# Building a Nanobody Interface on Cas2

The target was the CRISPR-associated endoribonuclease Cas2, a small protein that works with Cas1 when bacteria store fragments of invading DNA; the sequence used here may be one domain of it. The binder was a nanobody, a single antibody domain that reaches its target mainly through three loops: CDR1, CDR2 and CDR3. Every structure and every binding outcome below was computed, not measured, and any of them may be mistaken.

Target sequence: MLILVTYDVRTSSIGGTKRLRKVSKICQNYGQRVQNSVFECIVDSAQFTELKYTLEKTIDVQEDSLRFYRLGENHKNKVTHIGTKESIDIEDPLIF

Starting nanobody sequence: QVQLAETGGGLVQPGGARTLSCAASESLNNFLFVGWYRQAPGKPRELVAEILVIGGTFYGDSLKGRFTISRDNAANTVNLQMNNLAPEDTALYYCNAEGYGGRSDPDYWGQGTQVTVSS

Predicted complex (target, then binder):
Amino acid sequence: MLILVTYDVRTSSIGGTKRLRKVSKICQNYGQRVQNSVFECIVDSAQFTELKYTLEKTIDVQEDSLRFYRLGENHKNKVTHIGTKESIDIEDPLIF
Amino acid sequence: QVQLAETGGGLVQPGGARTLSCAASESLNNFLFVGWYRQAPGKPRELVAEILVIGGTFYGDSLKGRFTISRDNAANTVNLQMNNLAPEDTALYYCNAEGYGGRSDPDYWGQGTQVTVSS
């Protein structure tokens, strides 16, 4: 199934830069960066449970936000992309 | 407190190989990342390689292809295989273990093991 993961990590908070790096690397293990804080992850049910658990433990729920969108199996009909197709690989919260 | 112990350092000739091992006082599965950093004299500490608890690996930009990180769950170690070593690989190599983050994020570092590449 295709899962869209979006996140907003407050990098000005204590440990924020480290959390952003960790969230990015967790997502990279399951999918591709399609925007600065957006990943498309192709996973089964067990991998999705693991992804959610790992990300939830990594963020600070007082400072950060995390969203999962289930796009299902026929995701090509649900996504329109305009502009550059190159992935952005960022570990630094100051890179756009 | 978690203790990390590096082994496998020493003197090696150019073109040689060496395996570094990091053992921990508790299960390495308790950490999100376990990996290796290095610091050469007069240079900043840099990432060599790290491995996610769930298996993904990441390498420093200039090191991919010569170095391989792996996890041995039975031995509770994380190992760095280094091949085709050159004088520029001379550094103090540190094991690092990083927690998940959250509001309290303990980082742990070993004492380091010296790798020296000389003719």
């Amino acid at each position: 199934m295709l899962i869209l993961v979006t996140y907003d990590v407050r990098t000005s908070s204590i440990g924020g830069t480290k959390r952003l790096r960790k969230v990015s690397k967790i997502c990279q293990n399951y999918g591709q960066r399609v925007q600065n804080s957006v990943f498309e992850c192709i996973v089964d049910s067990a991998q999705f449970t693991e992804l959610k658990y790992t990300l939830e433990k990594t963020i600070d729920v007082q400072e950060d936000s995390l969203r999962f969108y289930r796009l299902g199996e026929n995701h090509k009909n649900k996504v329109t992309h305009i502009g550059t197709k190159e992935s952005i690989d960022i570990e630094d919260p100051l890179i756009f | 407190q978690v203790q990390l112990a590096e082994t496998g350092g020493g003197l090696v000739q150019p073109g040689g190989a060496r395996t570094l091992s990091c053992a921990a006082s508790e299960s390495l599965n308790n950490f999100l990342f376990v990996g290796w950093y290095r610091q050469a004299p007069g240079k900043p500490r840099e990432l060599v390689a790290e491995i996610l608890v769930i298996g993904g690996t990441f390498y420093g930009d200039s090191l991919k292809g010569r170095f391989t990180i792996s996890r041995d769950n039975a031995a509770n170690t994380v190992n760095l295989q280094m091949n085709n070593l050159a004088p520029e690989d001379t550094a103090l190599y540190y094991c690092n273990a990083e927690g998940y983050g959250g509001r309290s994020d303990p980082d742990y570092w070993g004492q380091g093991t010296q790798v020296t590449v000389s003719s």

Residues are numbered sequentially along each chain, so nanobody numbers may differ from standard antibody schemes.

The site lay mostly on two helical stretches of the target. One was strongly basic, with Lys18, Arg21, Lys22 and Lys25 beside Ile26, Gln28, Asn29 and Tyr30. The other offered Glu50, Thr54, Lys57 and Thr58. In the starting model, binder Glu50 (CDR2) and Glu98 and Asp107 (CDR3) formed salt bridges with the basic stretch. Leu32 and Phe33 of CDR1, and Leu52, Ile54 and Phe58 of CDR2, supplied nonpolar contact. Each variant below was compared with the parent, meaning the best design up to that point.

## L52F

The predicted effect of L52F on binding, judged against the parent, was a reduction, so the parent was kept. Binder position 52 sits in CDR2. Leu52 rested against the target's Ile26 and Asn29, and Phe52 was modelled against the same two residues. The mutation exchanged a branched aliphatic side chain for a larger, flat aromatic one, but the listed contacts did not explain the drop.

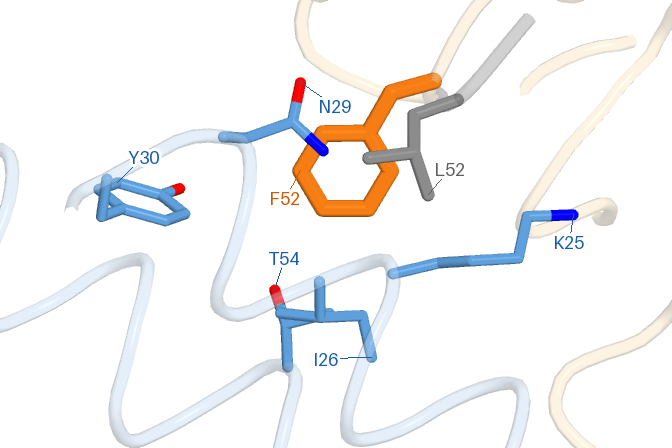
Close-up of L52F, with the old side chain in gray, the new one in orange and target residues Lys25, Ile26, Asn29, Tyr30 and Thr54 in blue. Dashes in these pictures mark polar contacts in a single prediction; the text goes by what most predictions agree on, which may be fewer bonds.

## E50Q

Here's my read on E50Q: probably no real difference in affinity, and the parent stayed in place. Binder Glu50, in CDR2, formed salt bridges with the target's Arg21 and Lys25. Gln50 kept only a hydrogen bond to Lys25. Elsewhere, the backbone of binder Asp105 gained a hydrogen bond to Lys18, while Ile54 lost its contact with Asn29 and Glu98 its contact with Lys22. Glutamine is polar but uncharged, so the remaining hydrogen bond and the new one may have offset the lost charge pairing.

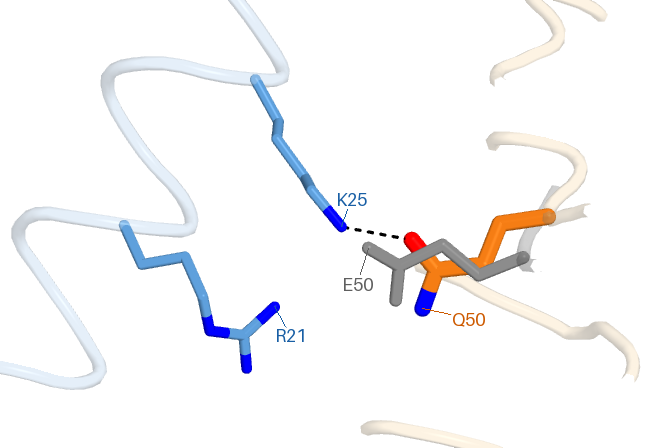
Close-up of E50Q beside target residues Arg21 and Lys25.

## R103S

Under R103S, predicted binding to the target was unaffected, and the parent was unchanged. Arg103 belongs to CDR3, but in this model it made no lasting contact with the target, and neither did Ser103. With no contact to lose, a neutral result is unsurprising, even though the mutation removed a full positive charge.

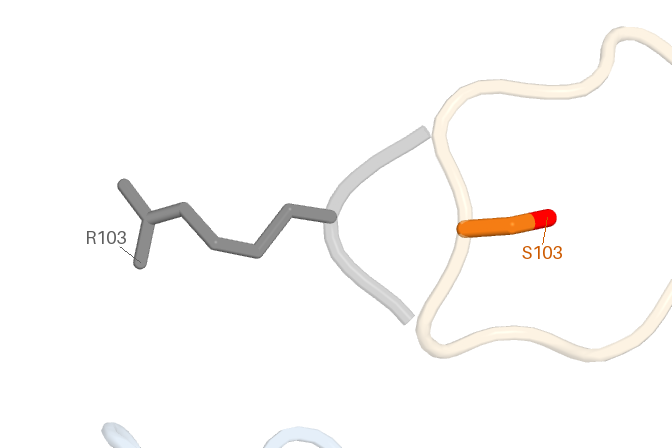
Close-up of R103S, with the old binder laid onto the new pose and no target residue near enough to be drawn.

## I54T

As a result of I54T, predicted affinity toward the target was neither gained nor lost, and the parent carried on. Ile54, in CDR2, lay against the target's Asn29, Tyr30 and Glu50. Thr54 stayed against Glu50 and formed a hydrogen bond to Asn29, but no longer met Tyr30. The backbone of binder Asp105 also gained a hydrogen bond to Lys18. Threonine is smaller and more polar than isoleucine, so new polar contact may have made up for lost nonpolar contact.

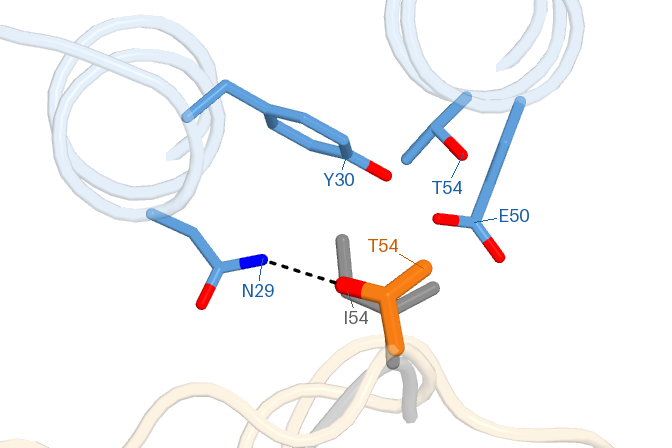
Close-up of I54T beside target residues Asn29, Tyr30, Glu50 and Thr54.

## F58Q/G101Q/R103S

Binding strength for the F58Q/G101Q/R103S variant seemed lower than for the parent, by prediction, so the parent was retained. Phe58 (CDR2) had covered the target's Lys25 and Gln28, while Gly101 (CDR3) had only grazed Lys22 and Thr58. The model could not place the three new side chains reliably, so their contacts are unknown. R103S alone had been neutral, which points toward the other two mutations. Replacing aromatic Phe58 with polar glutamine may have cost nonpolar contact, but G101Q could also have contributed.

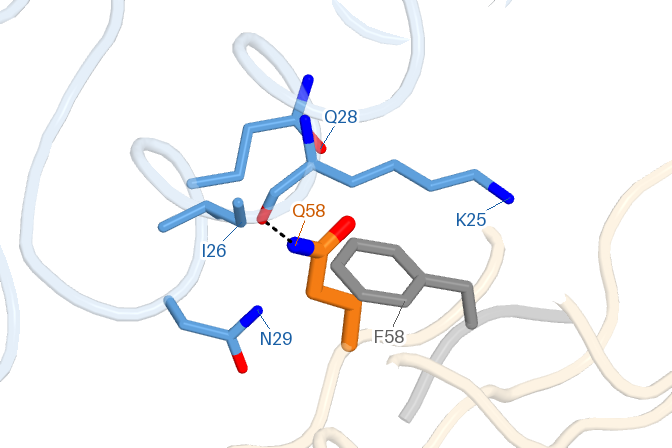
Close-up of F58Q beside target residues Lys25, Ile26, Gln28 and Asn29.

## E50K/F58E/E98W

Taken together, E50K/F58E/E98W appeared to disfavor binding strongly in the prediction, and the parent was kept. In the parent, Glu50 had bridged to the target's Arg21 and Lys25, Glu98 to Arg21, and Phe58 had rested against Lys25 and Gln28. No trustworthy placement emerged for any replacement. A likely contributor is charge: the mutations removed two acidic groups facing a basic surface and put a lysine in place of one. The separate shares of the three cannot be told apart.

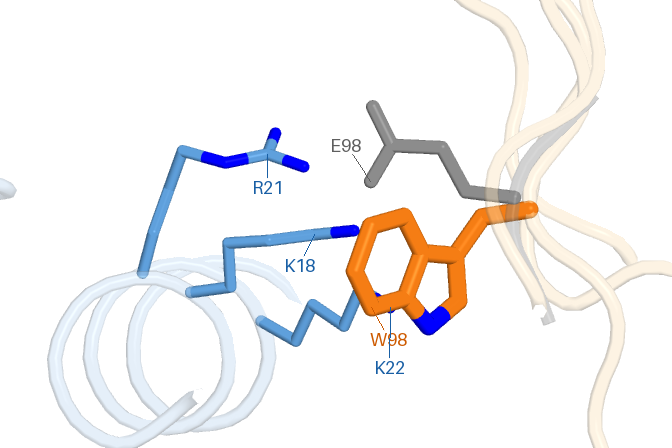
Close-up of E98W, with the variant laid onto the earlier design's pose, beside target residues Lys18, Arg21 and Lys22.

## L32I/F58Y/G102Q

The predicted effect of L32I/F58Y/G102Q on binding, judged against the parent, was a reduction, and the parent remained. Ile32 (CDR1) kept Leu32's contacts with the target's Lys22 and Ile26 and added Thr58. Tyr58 still lay against Lys25, and its side chain formed a hydrogen bond to that residue's backbone, but contact with Gln28 was gone. At position 102, in CDR3, glycine's backbone-to-backbone hydrogen bond with Thr58 gave way to light, scattered touches. Binder Tyr100 also lost its contact with Thr54. The lost backbone bond may have mattered, but the variant does not isolate it.

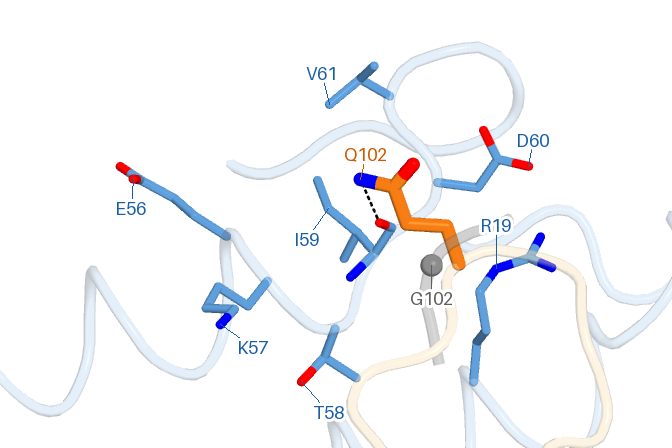
Close-up of G102Q beside target residues Arg19, Glu56, Lys57, Thr58, Ile59, Asp60 and Val61.

## G55N

Here's my read on G55N: probably no real difference in affinity, so the parent stood. Gly55, in CDR2, only brushed the target's Asn29, and Asn55 made no lasting contact at all. The added polar side chain seems to have found no partner on the target, which fits the flat result.

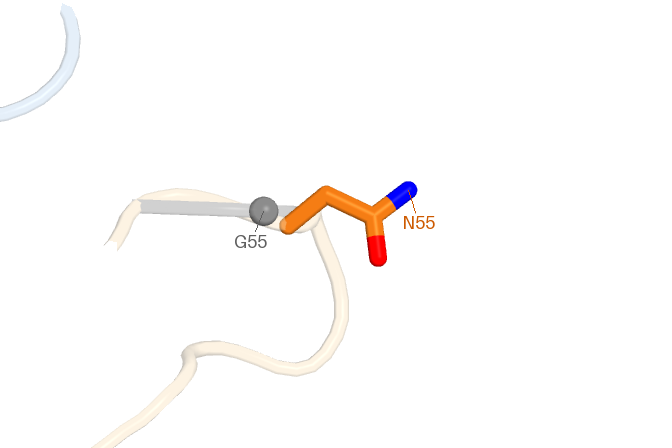
Close-up of G55N, with no target residue near enough to be drawn.

## F33Y/G102Y/R103Y

Under F33Y/G102Y/R103Y, predicted binding to the target was much worse, and the parent was not replaced. Phe33 (CDR1) had lain against the target's Lys22 and Lys25, Gly102 had shared its backbone hydrogen bond with Thr58, and Arg103 had made no steady contact. The positions of all three tyrosines were uncertain in the model. Two bulky side chains entering CDR3 side by side, one replacing a glycine, may have disturbed the loop, though F33Y could also have played a part.

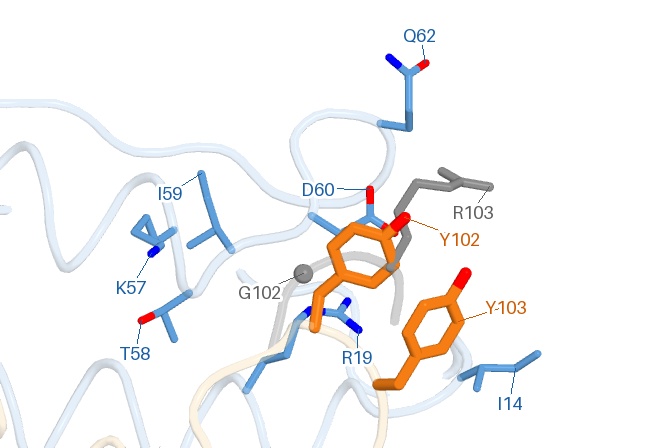
Close-up of G102Y and R103Y beside target residues Ile14, Arg19, Lys57, Thr58, Ile59, Asp60 and Gln62.

## I54F

As a result of I54F, predicted affinity toward the target was gained, and this variant became the new parent. Ile54 had rested against the target's Asn29, Tyr30 and Glu50. Phe54 kept Glu50 and turned to Tyr53 and Thr54, while binder Leu32 also gained contact with Thr54. The change had costs: binder Glu50 lost its salt bridge with Arg21, and the backbone of Gly56 lost its hydrogen bond to Asn29. The larger aromatic surface probably outweighed them.

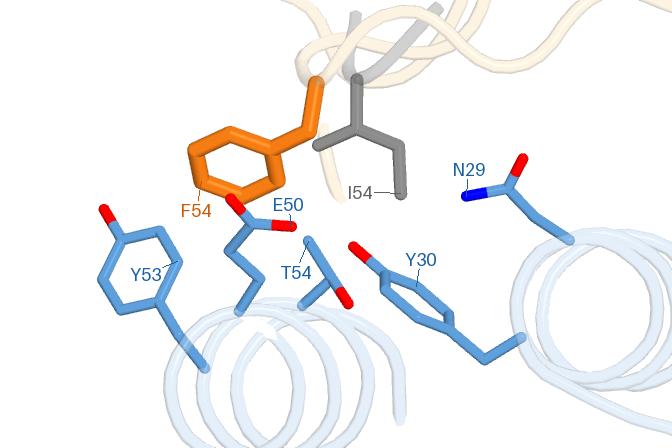
Close-up of I54F beside target residues Asn29, Tyr30, Glu50, Tyr53 and Thr54.

## L52R/F58L/G101S

Binding strength for the L52R/F58L/G101S variant seemed far lower than for the parent, by prediction, so the I54F design was kept. In that parent, Leu52 lay against the target's Asn29, Phe58 against Lys25, and Gly101 lightly touched Lys22, Lys57 and Thr58. The new side chains had no dependable placement. Arginine brought a positive charge to an already basic neighborhood, a plausible handicap, but the loss belongs to the set as a whole.

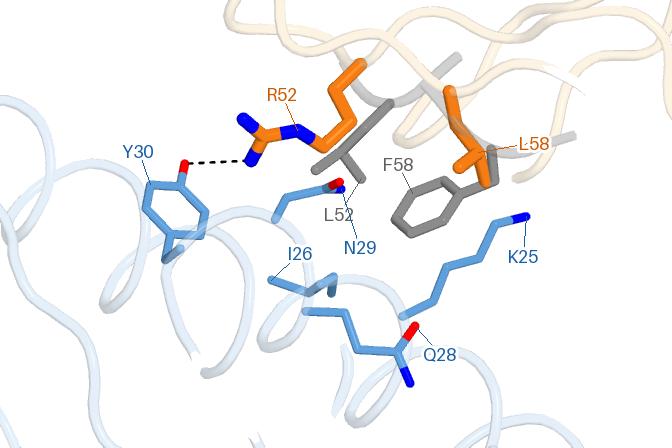
Close-up of L52R and F58L beside target residues Lys25, Ile26, Gln28, Asn29 and Tyr30.

## L52V/F58L/G101E

Taken together, L52V/F58L/G101E appeared to disfavor binding strongly in the prediction, and the I54F parent remained. The starting contacts were those of the previous variant, and again the model left the new side chains unresolved. Valine and leucine are smaller than the residues they replaced, so CDR2 may have lost nonpolar contact. F58L was common to both variants, which makes it a suspect but not a proven cause.

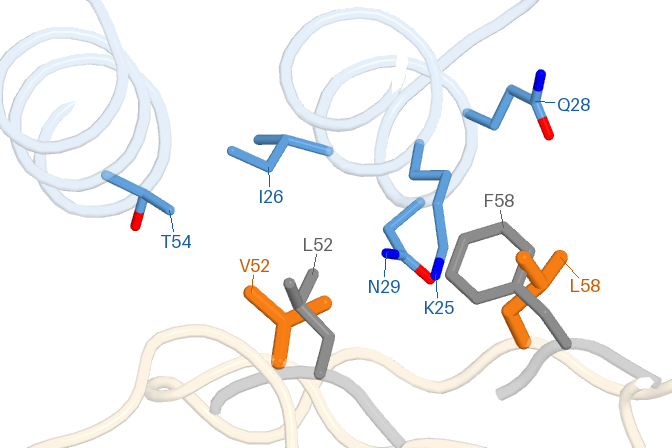
Close-up of F58L and L52V beside target residues Lys25, Ile26, Gln28, Asn29 and Thr54.

## G101N

The predicted effect of G101N on binding, judged against the parent, was neutral, and the I54F design stayed. Asn101, in CDR3, made the same faint contacts as Gly101 with the target's Lys22, Lys57 and Thr58, and added an equally faint one with Ile59. Binder Phe58 gained contact with Asn29. Asparagine was tolerated here, but its polar group formed no hydrogen bond with the target.

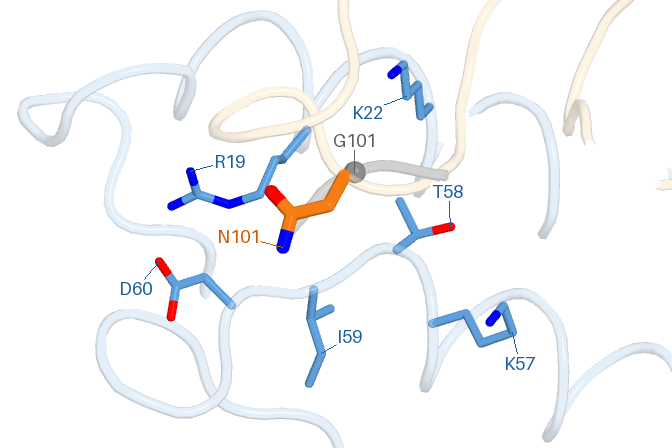
Close-up of G101N beside target residues Arg19, Lys22, Lys57, Thr58, Ile59 and Asp60.

## L52F in the I54F parent

Here's my read on L52F in this background: probably a large gain in affinity, and the variant became the new parent. Leu52 had touched only the target's Asn29. Phe52 reached Ile26, Asn29, Tyr30 and Thr54. Around it, binder Phe33 exchanged Lys22 for Ile26, Glu98 gained a salt bridge with Lys25, and Phe58 lost its contact with Lys25. The same mutation had been predicted to weaken the starting design. Here it sat near Phe54 instead of Ile54, and the wider nonpolar contact probably helped.

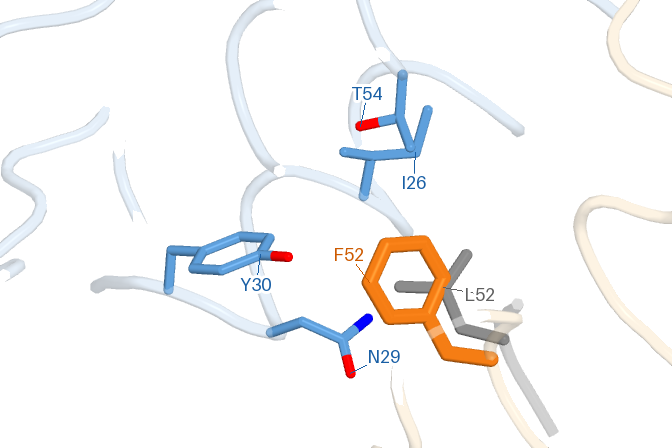
Close-up of L52F in the I54F parent beside target residues Ile26, Asn29, Tyr30 and Thr54.

## N29S/G101N/G102D

Under N29S/G101N/G102D, predicted binding to the target was better, and the variant became the new parent. Binder position 29, in CDR1, had no steady contact before or after. In CDR3, the Asn101 side chain now formed a hydrogen bond to the backbone of the target's Ile59. Asp102 gave up glycine's backbone hydrogen bond with Thr58 and formed a salt bridge with Lys22. An acidic residue suits this basic surface, so G102D may have contributed, but the three mutations were not separated.

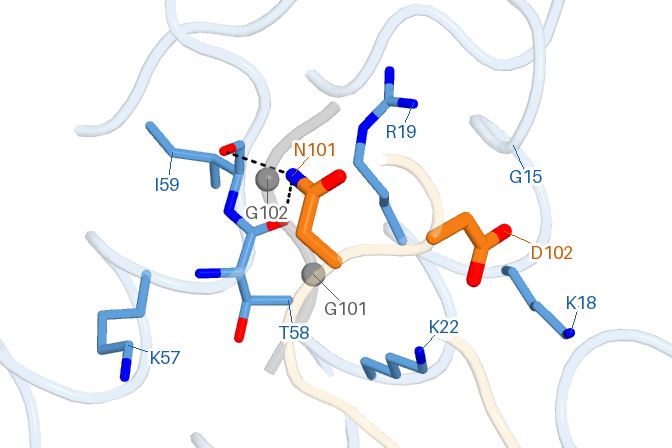
Close-up of G102D and G101N, with the old binder laid onto the new pose, beside target residues Gly15, Lys18, Arg19, Lys22, Lys57, Thr58 and Ile59.

## E50D

As a result of E50D, predicted affinity toward the target was neither gained nor lost, so the parent stayed. Asp50 preserved Glu50's salt bridge with the target's Lys25, although binder Glu98 lost its own bridge to that lysine. Aspartate is shorter but carries the same charge, which may be why little changed.

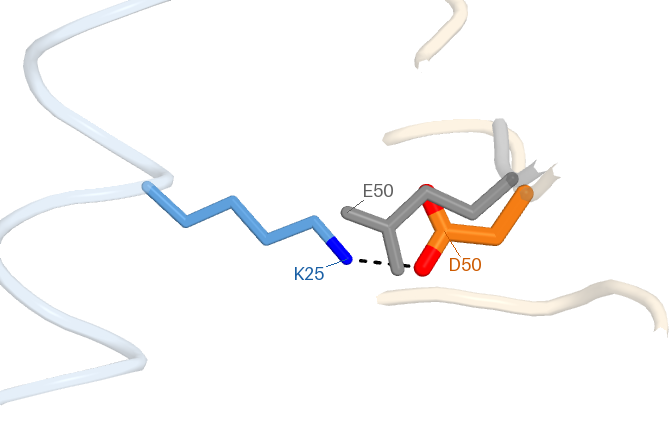
Close-up of E50D beside target residue Lys25.

## The final design

The best design overall was the N29S/G101N/G102D variant, which also carried I54F and L52F. It was predicted to bind far better than the starting nanobody.

Final nanobody sequence: QVQLAETGGGLVQPGGARTLSCAASESLSNFLFVGWYRQAPGKPRELVAEIFVFGGTFYGDSLKGRFTISRDNAANTVNLQMNNLAPEDTALYYCNAEGYNDRSDPDYWGQGTQVTVSS

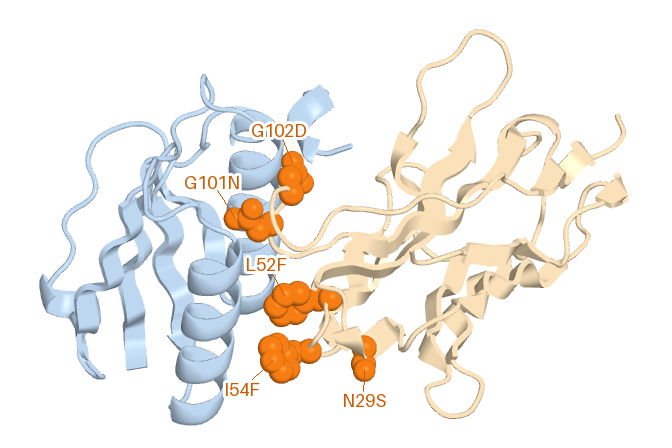
The whole final complex, with the target in pale blue, the binder in pale orange and the side chains that differ from the start as orange spheres.

## What this target wants from a binder

The predictions favored an aromatic CDR2 surface. At binder position 54, phenylalanine did better than isoleucine, while threonine merely matched isoleucine. At position 52, phenylalanine helped greatly once Phe54 was present but hurt without it, so the two are best considered together. Phe58 is worth keeping, tentatively: glutamine, glutamate, tyrosine and leucine there all appeared in weakened variants, but never alone.

The target's lysines and arginine call for acidic partners. Binder Glu50, Glu98, Asp102 and Asp107 filled that role in the final model. Position 50 tolerated glutamine and aspartate, whereas lysine appeared only in a much weaker combination. Adding positive charge opposite this surface is therefore a risk.

In CDR3, Asn101 with Asp102 looked favorable in the final background, while larger replacements for Gly102 appeared only in weakened combinations. Positions 55 and 103 offered little leverage when changed singly in the starting design. Arg103, however, formed a salt bridge with the target's Asp60 in the final model, so its earlier neutrality may no longer hold. The broader lesson is to judge a mutation again whenever its neighbors change.